# Designing a minibinder for a CarD family regulator

The target is a CarD family transcriptional regulator from Eubacteriales.

Target sequence: MFQAGDVIVCGTHGVCRVECVGPLDGGGISRSGVEKGRIYYTLVPVYEKESVVFTPVDNQKIVIRPVLSREKALDLIDGMPTAEMLTITDEKRRETEYREALYACQAEALVKVLKTIYARRRTRLARGKKATDADSRYMKLAEDCLYGELAVSLGLERDQVRGFIRDRIGTAE

Starting binder sequence: MSLLEKMVEAVKDAKTPEDIAKAYKKMRKILKEAKKEAERKGGGSEDYEKVKNMKPVALFQLVLKLRQ

Computed backbone of the complex, before any changes:
Amino acid sequence: MFQAGDVIVCGTHGVCRVECVGPLDGGGISRSGVEKGRIYYTLVPVYEKESVVFTPVDNQKIVIRPVLSREKALDLIDGMPTAEMLTITDEKRRETEYREALYACQAEALVKVLKTIYARRRTRLARGKKATDADSRYMKLAEDCLYGELAVSLGLERDQVRGFIRDRIGTAE
Amino acid sequence: MSLLEKMVEAVKDAKTPEDIAKAYKKMRKILKEAKKEAERKGGGSEDYEKVKNMKPVALFQLVLKLRQ
Repeated sequence: MFQAGDVIVCGTHGVCRVECVGPLDGGGISRSGVEKGRIYYTLVPVYEKESVVFTPVDNQKIVIRPVLSREKALDLIDGMPTAEMLTITDEKRRETEYREALYACQAEALVKVLKTIYARRRTRLARGKKATDADSRYMKLAEDCLYGELAVSLGLERDQVRGFIRDRIGTAE
Repeated sequence: MSLLEKMVEAVKDAKTPEDIAKAYKKMRKILKEAKKEAERKGGGSEDYEKVKNMKPVALFQLVLKLRQ
């Protein structure tokens, strides 16, 4: 169970701070002795401070997990050169595979998405083609989630993460 | 209408968690505009001066309580 002040990953909202845990007062007045207030996390995305997310503490439809420790973040980065890419056997399912990996909201899945898109972008560029709109959208979503989490895990600003990765493993792609 | 009354009006009909989250954004916009006005005039209303240093989520909890 997470507490106020904790920094967590919440689904595709990415890295959020828990501001409070409790019932939503704005749900109106319950009938006395009949109604129980459902308990919610009140989350503020670290990188979208004008937004708030309310999710039940027992929500089983979204991933809610701790941010990676520093040690696990460094392990993830060190594994990036040899990390697997997504296996996409049907081109019509490419976006669905990207979306499913994003919704898994695990750092390893985000690395797979990014490696896949970076490789496809390089191949397309070598053939004189631009990145597709879909690849660009999913690249941005995955980068926002992964680099946002890594920044918290490593104690960096988000715009420092790419340079840190490049310094550590020789490439940020 | 006072700043707090504007915020309560903006959130008064939000019932689902999703609508309450949208109402939070409305409150943040009202607060941002009050800040701009205070900077332009060299000072804000009494309400603005009372709440300008509150954490936004704490302010929102107050606004939700006031609508009751």

Every structure and binding outcome here is a computed prediction, with no measured affinity behind it.

## The second helix and its flanking loops

We begin with Ala14Val, in the binder loop leading into helix 2, where the alanine has no lasting contact with the target. The mutation scores far below the starting design, which remains our reference, the best design so far. The variant cannot be placed reliably on the target, and the contacts don't tell us why. Perhaps a branched side chain crowds this turn.

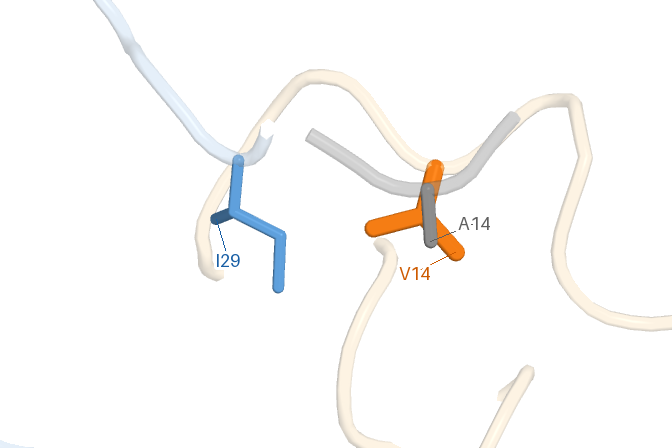
Ala14Val near target Ile29, with the old side chain in gray, the new one in orange and the target in blue. The close-ups each come from a single predicted structure, whose polar contacts are dashed; the text counts only contacts that most of the models share.

Round 2 combines Pro17Trp + Tyr24Lys + Lys25Asn, all on helix 2. Pro17 rests against target Leu24 and Tyr40, Tyr24 lies along target Glu50, Ser51 and Val52, and Lys25 touches that same serine. The combination is predicted to diminish binding severely, and we set it aside. Again, no trustworthy pose emerges. A bulky tryptophan may not fit, or lysine may be a poor substitute for a broad aromatic ring, but we cannot separate the effects.

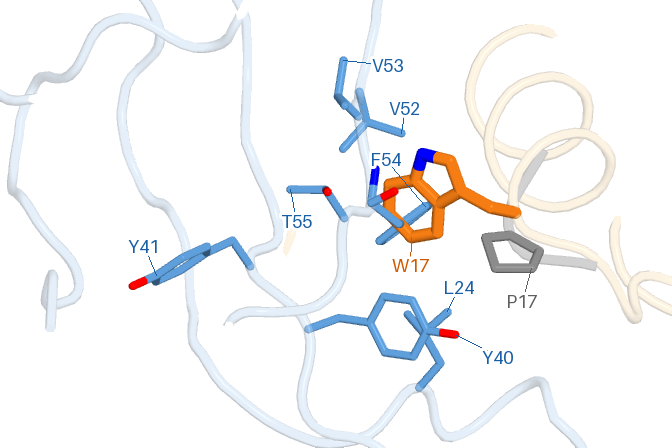
Pro17Trp laid onto the earlier design's pose, with target Leu24, Tyr40, Val52 and Phe54 among the residues drawn.

Next comes Tyr24Val + Arg28Gln + Leu64Ile. Tyr24 covers the target's Glu50 to Val52 stretch, while Arg28 leans on target Glu50 and hydrogen bonds to the backbone of target Lys49. Leu64, on helix 4, makes no regular contact. The calculation strongly disfavors this variant and leaves its placement uncertain. Both this round and the previous one remove the tyrosine ring, which makes its loss a suspect, although neither tests that alone.

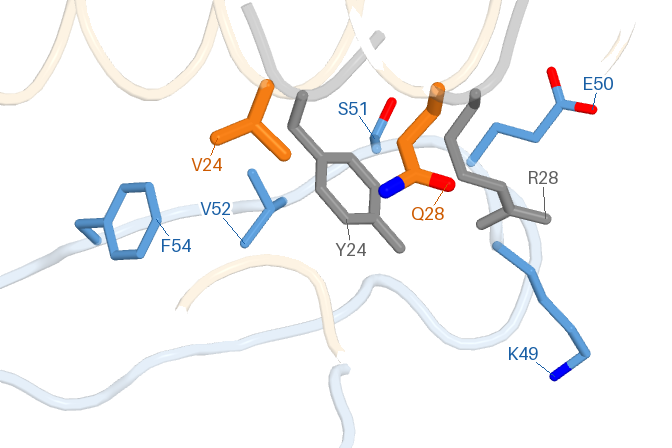
Tyr24Val and Arg28Gln beside target Lys49, Glu50, Ser51, Val52 and Phe54.

Round 4 tries Ser45Asn, in a binder loop where the serine stays clear of the target. It scores about level with the reference, so we keep serine. The asparagine also stays clear, and exchanging small polar residues away from the interface probably changes little.

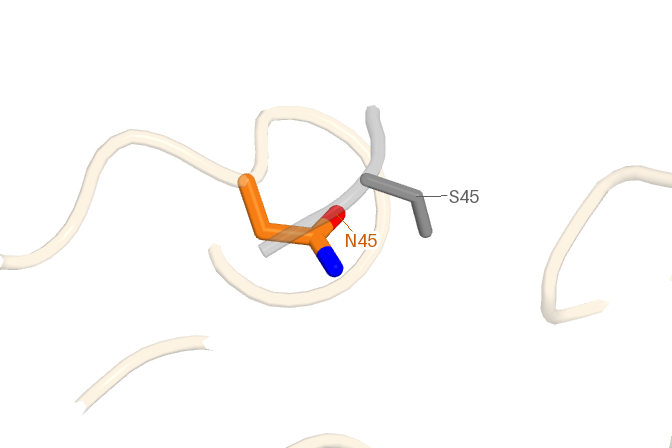
Ser45Asn, with no target residue near enough to be drawn.

Now consider Ala10Val + Arg28Met + Glu33Lys. Neither Ala10 on helix 1 nor Glu33 on helix 2 holds a contact with the target; Arg28 has its hydrogen bond to the target's Lys49 backbone and its contact with Glu50. Together these mutations are expected to enhance affinity, and the variant becomes the reference.

Met28 gives up the hydrogen bond but still lies against target Glu50, while Val10 and Lys33 remain off the interface. So that bond appears dispensable, and a long, uncharged side chain can do the packing. The gain could also come from the binder's own packing or surface charge, so no single mutation gets the credit.

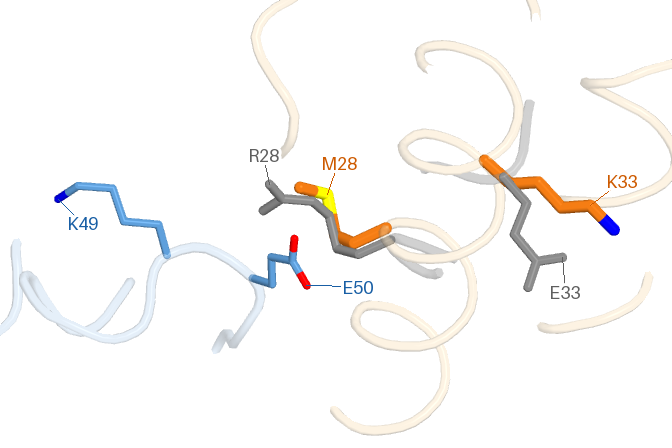
Arg28Met and Glu33Lys, shown with target Lys49 and Glu50.

## The hydrophobic patch around target Phe54 and its rim

Round 6 makes a single mutation, Ile20Val, on helix 2, where the isoleucine nestles against target Leu24 and Phe54. Predicted binding falls sharply, and isoleucine stays.

Val20 still touches target Phe54 but trades Leu24 for Ile29. Binder Ala21 loses target Val52, and binder Phe60 loses Phe54. Binder Arg67 picks up hydrogen bonds to the backbone of target Gly27 and Gly28, apparently without making up the difference. Valine is just one carbon smaller, so the likely lesson is that underfilling this spot unsettles the packing around it.

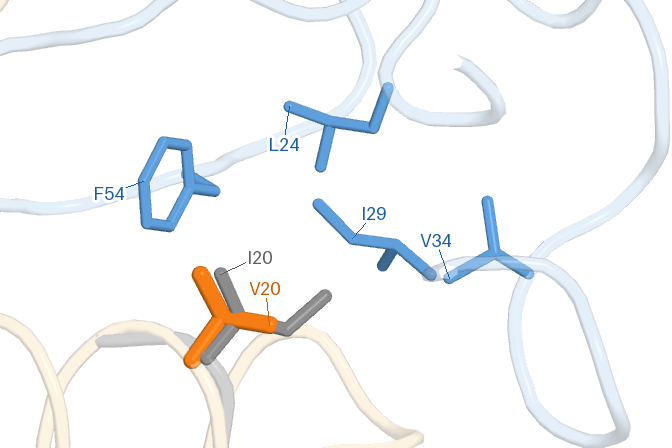
Ile20Val among target Leu24, Ile29, Val34 and Phe54.

The next round pairs Pro17Asn + Ile20Val. In the reference, Pro17 sits against target Leu24, Val34 and Tyr40, and Ile20 against target Leu24 and Phe54. This pair scores far below the reference and is dropped.

Asn17 only grazes target Leu24, Tyr40 and Phe54, while Val20 again meets Ile29 and Phe54. Binder Leu64 reaches target Ile29, but Ala21 comes away from target Val52 and Phe54, and Lys32 loses its salt bridge to target Glu50. A polar amide seems ill suited to this greasy surface, yet valine alone already produces a large drop, so we cannot assign the asparagine a cost.

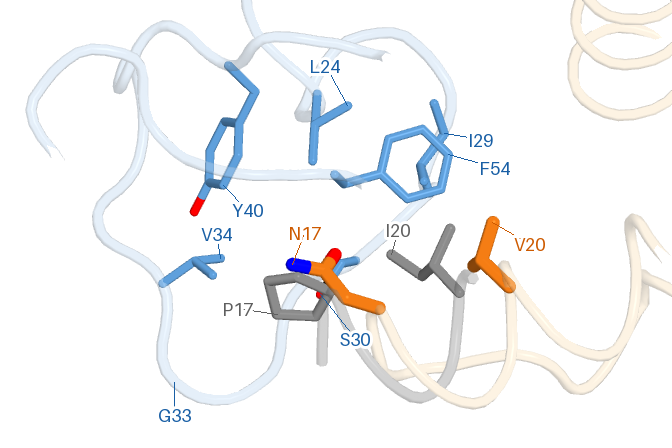
Pro17Asn and Ile20Val, with target Leu24, Ile29, Val34, Tyr40 and Phe54 nearby.

In round 8 we have Lys25Ala + Arg67Met. At this point Lys25 forms a salt bridge with target Glu48, and Arg67, at the end of helix 4, touches target Ile29. The calculation has no real preference, and the reference stands.

Ala25 merely brushes target Glu50, and Met67 settles against target Arg31. That arginine also contacts binder Ile20 and hydrogen bonds with the backbone of binder Ala14, while the backbones of binder Lys15 and target Gly33 pair up. Either these gains offset the lost salt bridge, or none of them matters much.

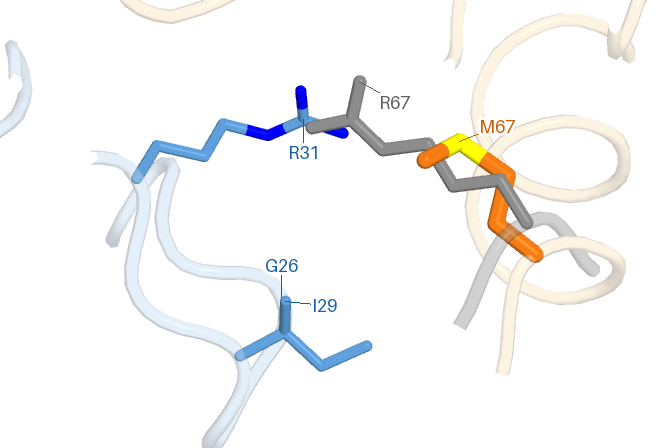
Arg67Met beside target Gly26, Ile29 and Arg31.

We return to the isoleucine that contacts target Leu24 and Phe54, this time with Ile20Leu. The mutation is predicted to boost binding, and we carry it forward in the new reference.

Leu20 touches target Ile29 and Phe54. Those are exactly the partners valine has, so their identity cannot explain the opposite outcomes. Shape is the more plausible answer. Leucine keeps isoleucine's volume, branches farther from the backbone and generally sits more comfortably in a helix. It also avoids the loss of neighboring contacts seen with valine.

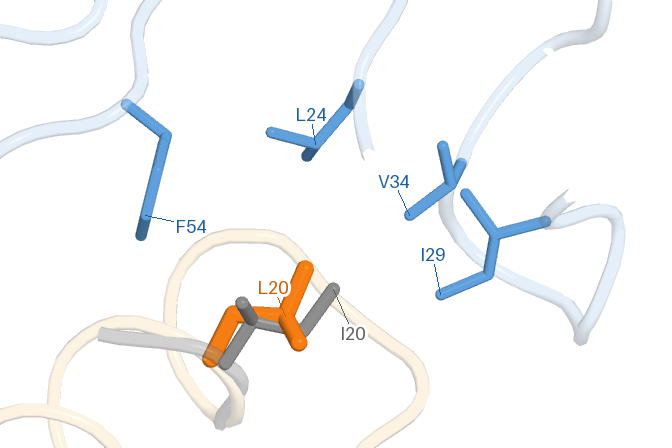
Ile20Leu facing target Leu24, Ile29, Val34 and Phe54.

## The acidic loop around target Glu50

Round 10 is Lys25Tyr, replacing the lysine that pairs with target Glu48. Expected affinity is essentially unchanged, and we keep lysine. Tyr25 lies against target Glu50, which also gains a salt bridge from binder Lys29. With alanine tolerated here too, the bridge to Glu48 looks replaceable, perhaps because water competes for charges at the edge of an interface.

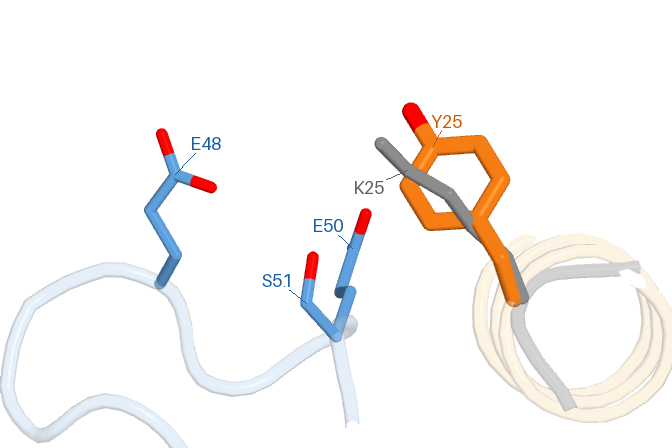
Lys25Tyr next to target Glu48, Glu50 and Ser51.

Farther along helix 2, Lys32His alters a residue that forms a salt bridge with target Glu50. The variant scores on a par with the reference and is not adopted. His32 hydrogen bonds to the same glutamate and rests against it, while binder Lys15 gains packing and a backbone hydrogen bond with target Ser32. A hydrogen-bonding partner for Glu50 may therefore serve about as well as a full charge.

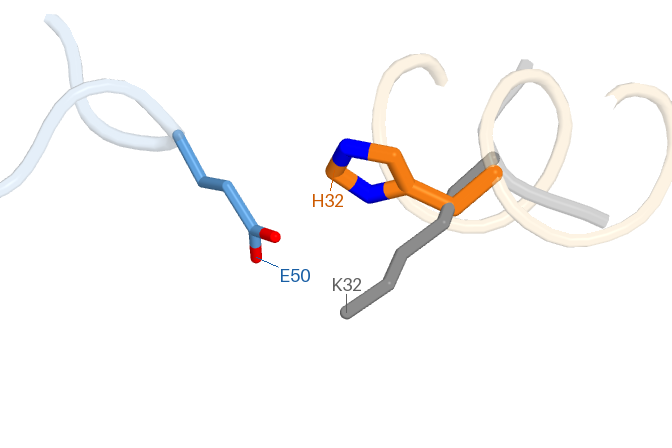
Lys32His with target Glu50.

## The glycine-rich loop and the neighboring strand

Round 12 brings Lys15Asn + Pro17Ala. Lys15, in the loop before helix 2, leans on target Arg31, and Pro17 touches target Val34 and Tyr40. Predicted binding hardly moves, so both original residues stay.

Asn15 makes backbone-to-backbone hydrogen bonds with target Gly33 and Val34, and Ala17 contacts target Phe54. Binder Gln68 gains target Gly27, while Leu20 loses target Ile29. Proline is apparently not essential, since another small nonpolar residue can serve, at least alongside Asn15.

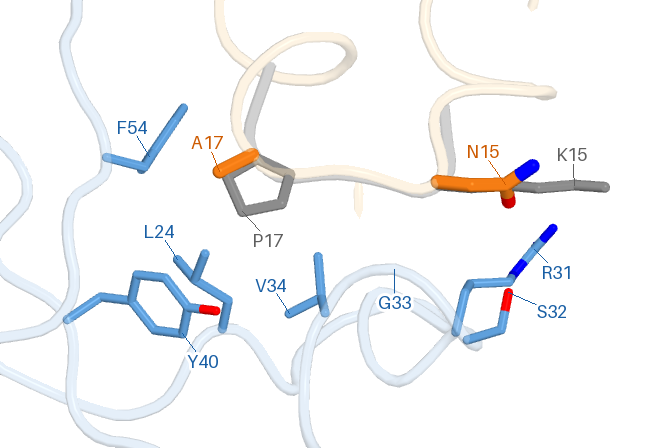
Pro17Ala and Lys15Asn, with target Arg31, Gly33, Val34, Tyr40 and Phe54 among the residues drawn.

Then we try Ala21Gln, where the binder's methyl group meets target Val52 and Phe54. The calculation neither favors nor disfavors it, and alanine remains. Gln21 keeps both contacts, adds target Val53 and hydrogen bonds to the backbone of Phe54. More contacts do not guarantee a better design: immobilizing a flexible amide and stripping away its water may cost as much as the new bond returns.

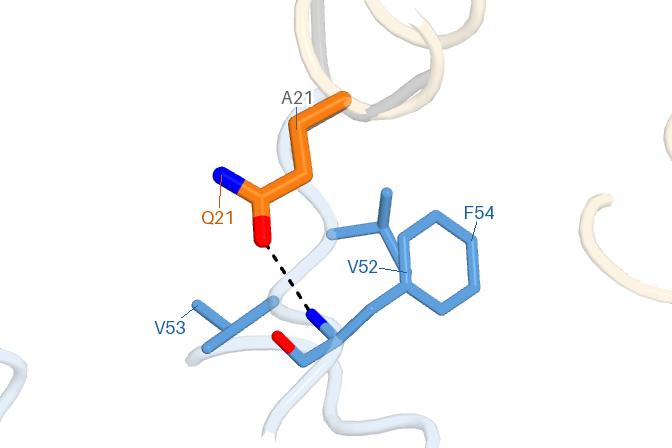
Ala21Gln against target Val52, Val53 and Phe54.

Round 14 combines Lys32Arg + Arg67Glu. Lys32 has its salt bridge with target Glu50, and Arg67 now sits near target Arg31, positive charge beside positive charge. The pair scores above the reference and takes its place.

Arg32 preserves the bridge. Glu67 forms a salt bridge with target Arg31 and rests against Ile29. The backbones of binder Val11 and Ala14 hydrogen bond with Arg31, and that of Lys15 with target Gly33, although Leu20 loses target Ile29.

Turning repulsion into attraction is an appealing explanation. It fits round 8, where a neutral methionine and some of the same backbone bonds come with no net gain. Still, neither mutation is tested alone, so Arg32 may contribute.

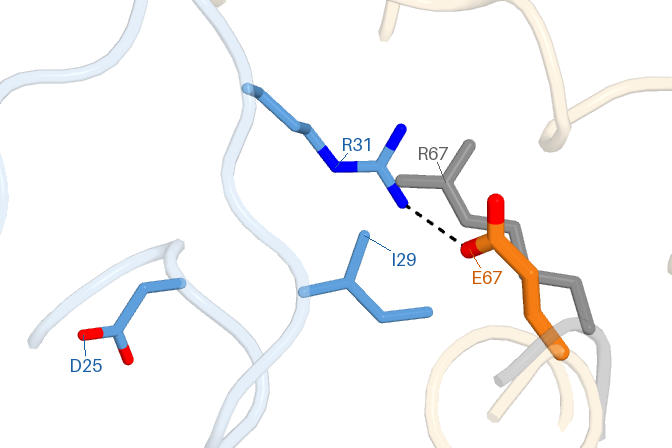
Arg67Glu near target Asp25, Ile29 and Arg31.

At the binder's C terminus, Gln68Arg replaces a residue that hydrogen bonds to the backbone of target Gly26 and touches Ile29. Affinity is expected to stay about the same, and glutamine is retained. Arg68 only skims target Gly27, Gly28 and Ile29. Chain ends are often mobile, which may explain why the lost hydrogen bond matters so little.

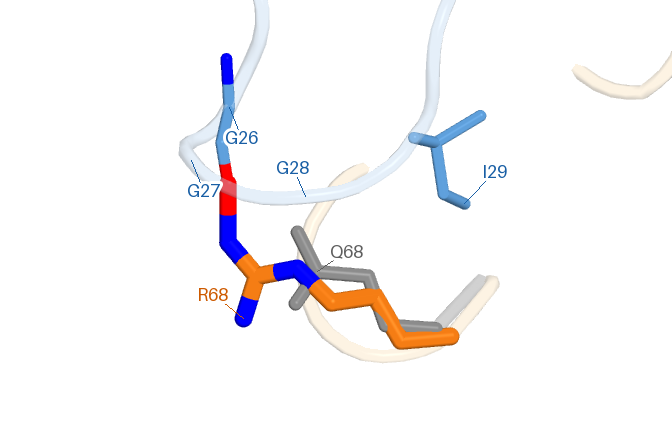
Gln68Arg beside target Gly26, Gly27, Gly28 and Ile29.

## The interface as a whole

The best design is the one from round 14, carrying Ala10Val + Ile20Leu + Arg28Met + Lys32Arg + Glu33Lys + Arg67Glu. It scores far above the starting design, and its interface is predicted with confidence.

Final binder sequence: MSLLEKMVEVVKDAKTPEDLAKAYKKMMKILRKAKKEAERKGGGSEDYEKVKNMKPVALFQLVLKLEQ

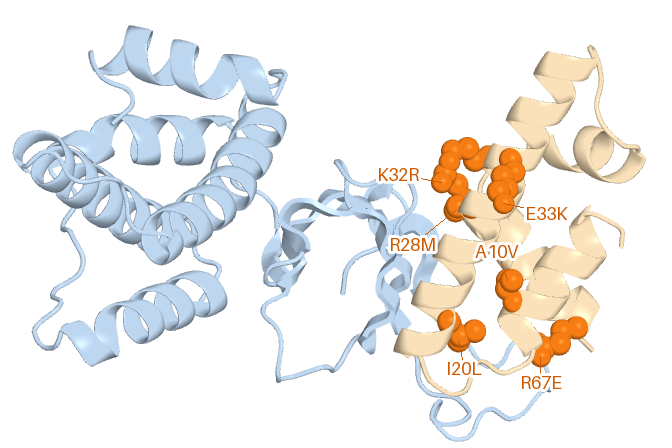
The whole final complex, with the target in pale blue, the binder in pale orange and the side chains that differ from the start as orange spheres.

So what does this target want? The predictions favor nonpolar packing around its Phe54. Binder position 20 does best with leucine, which in the final model touches target Leu24, Arg31 and Phe54. Around it, a compact Pro17 meets target Leu24, Val34 and Tyr40, and Ala21 meets target Val52 and Phe54, though glutamine is tolerated there. From helix 4, Phe60 also contacts target Phe54, and Val57 reaches target Glu19 and Thr42; neither is varied in these rounds.

Along the target's Glu50 to Val52 stretch, the favored design keeps an aromatic ring at binder position 24 and a long side chain at 28, with a positive or hydrogen-bonding partner for Glu50 at 32. Opposite target Arg31, it puts an acid at position 67 and offers backbone hydrogen bonds from positions 11 and 14. Binder positions 25, 45 and 68 appear forgiving.

The predictions argue most directly against valine at binder position 14 or 20. More tentatively, since the evidence comes from combined mutations, they advise against removing the ring at 24, placing a bulky or polar residue at 17, or leaving a positive charge facing the target's Arg31.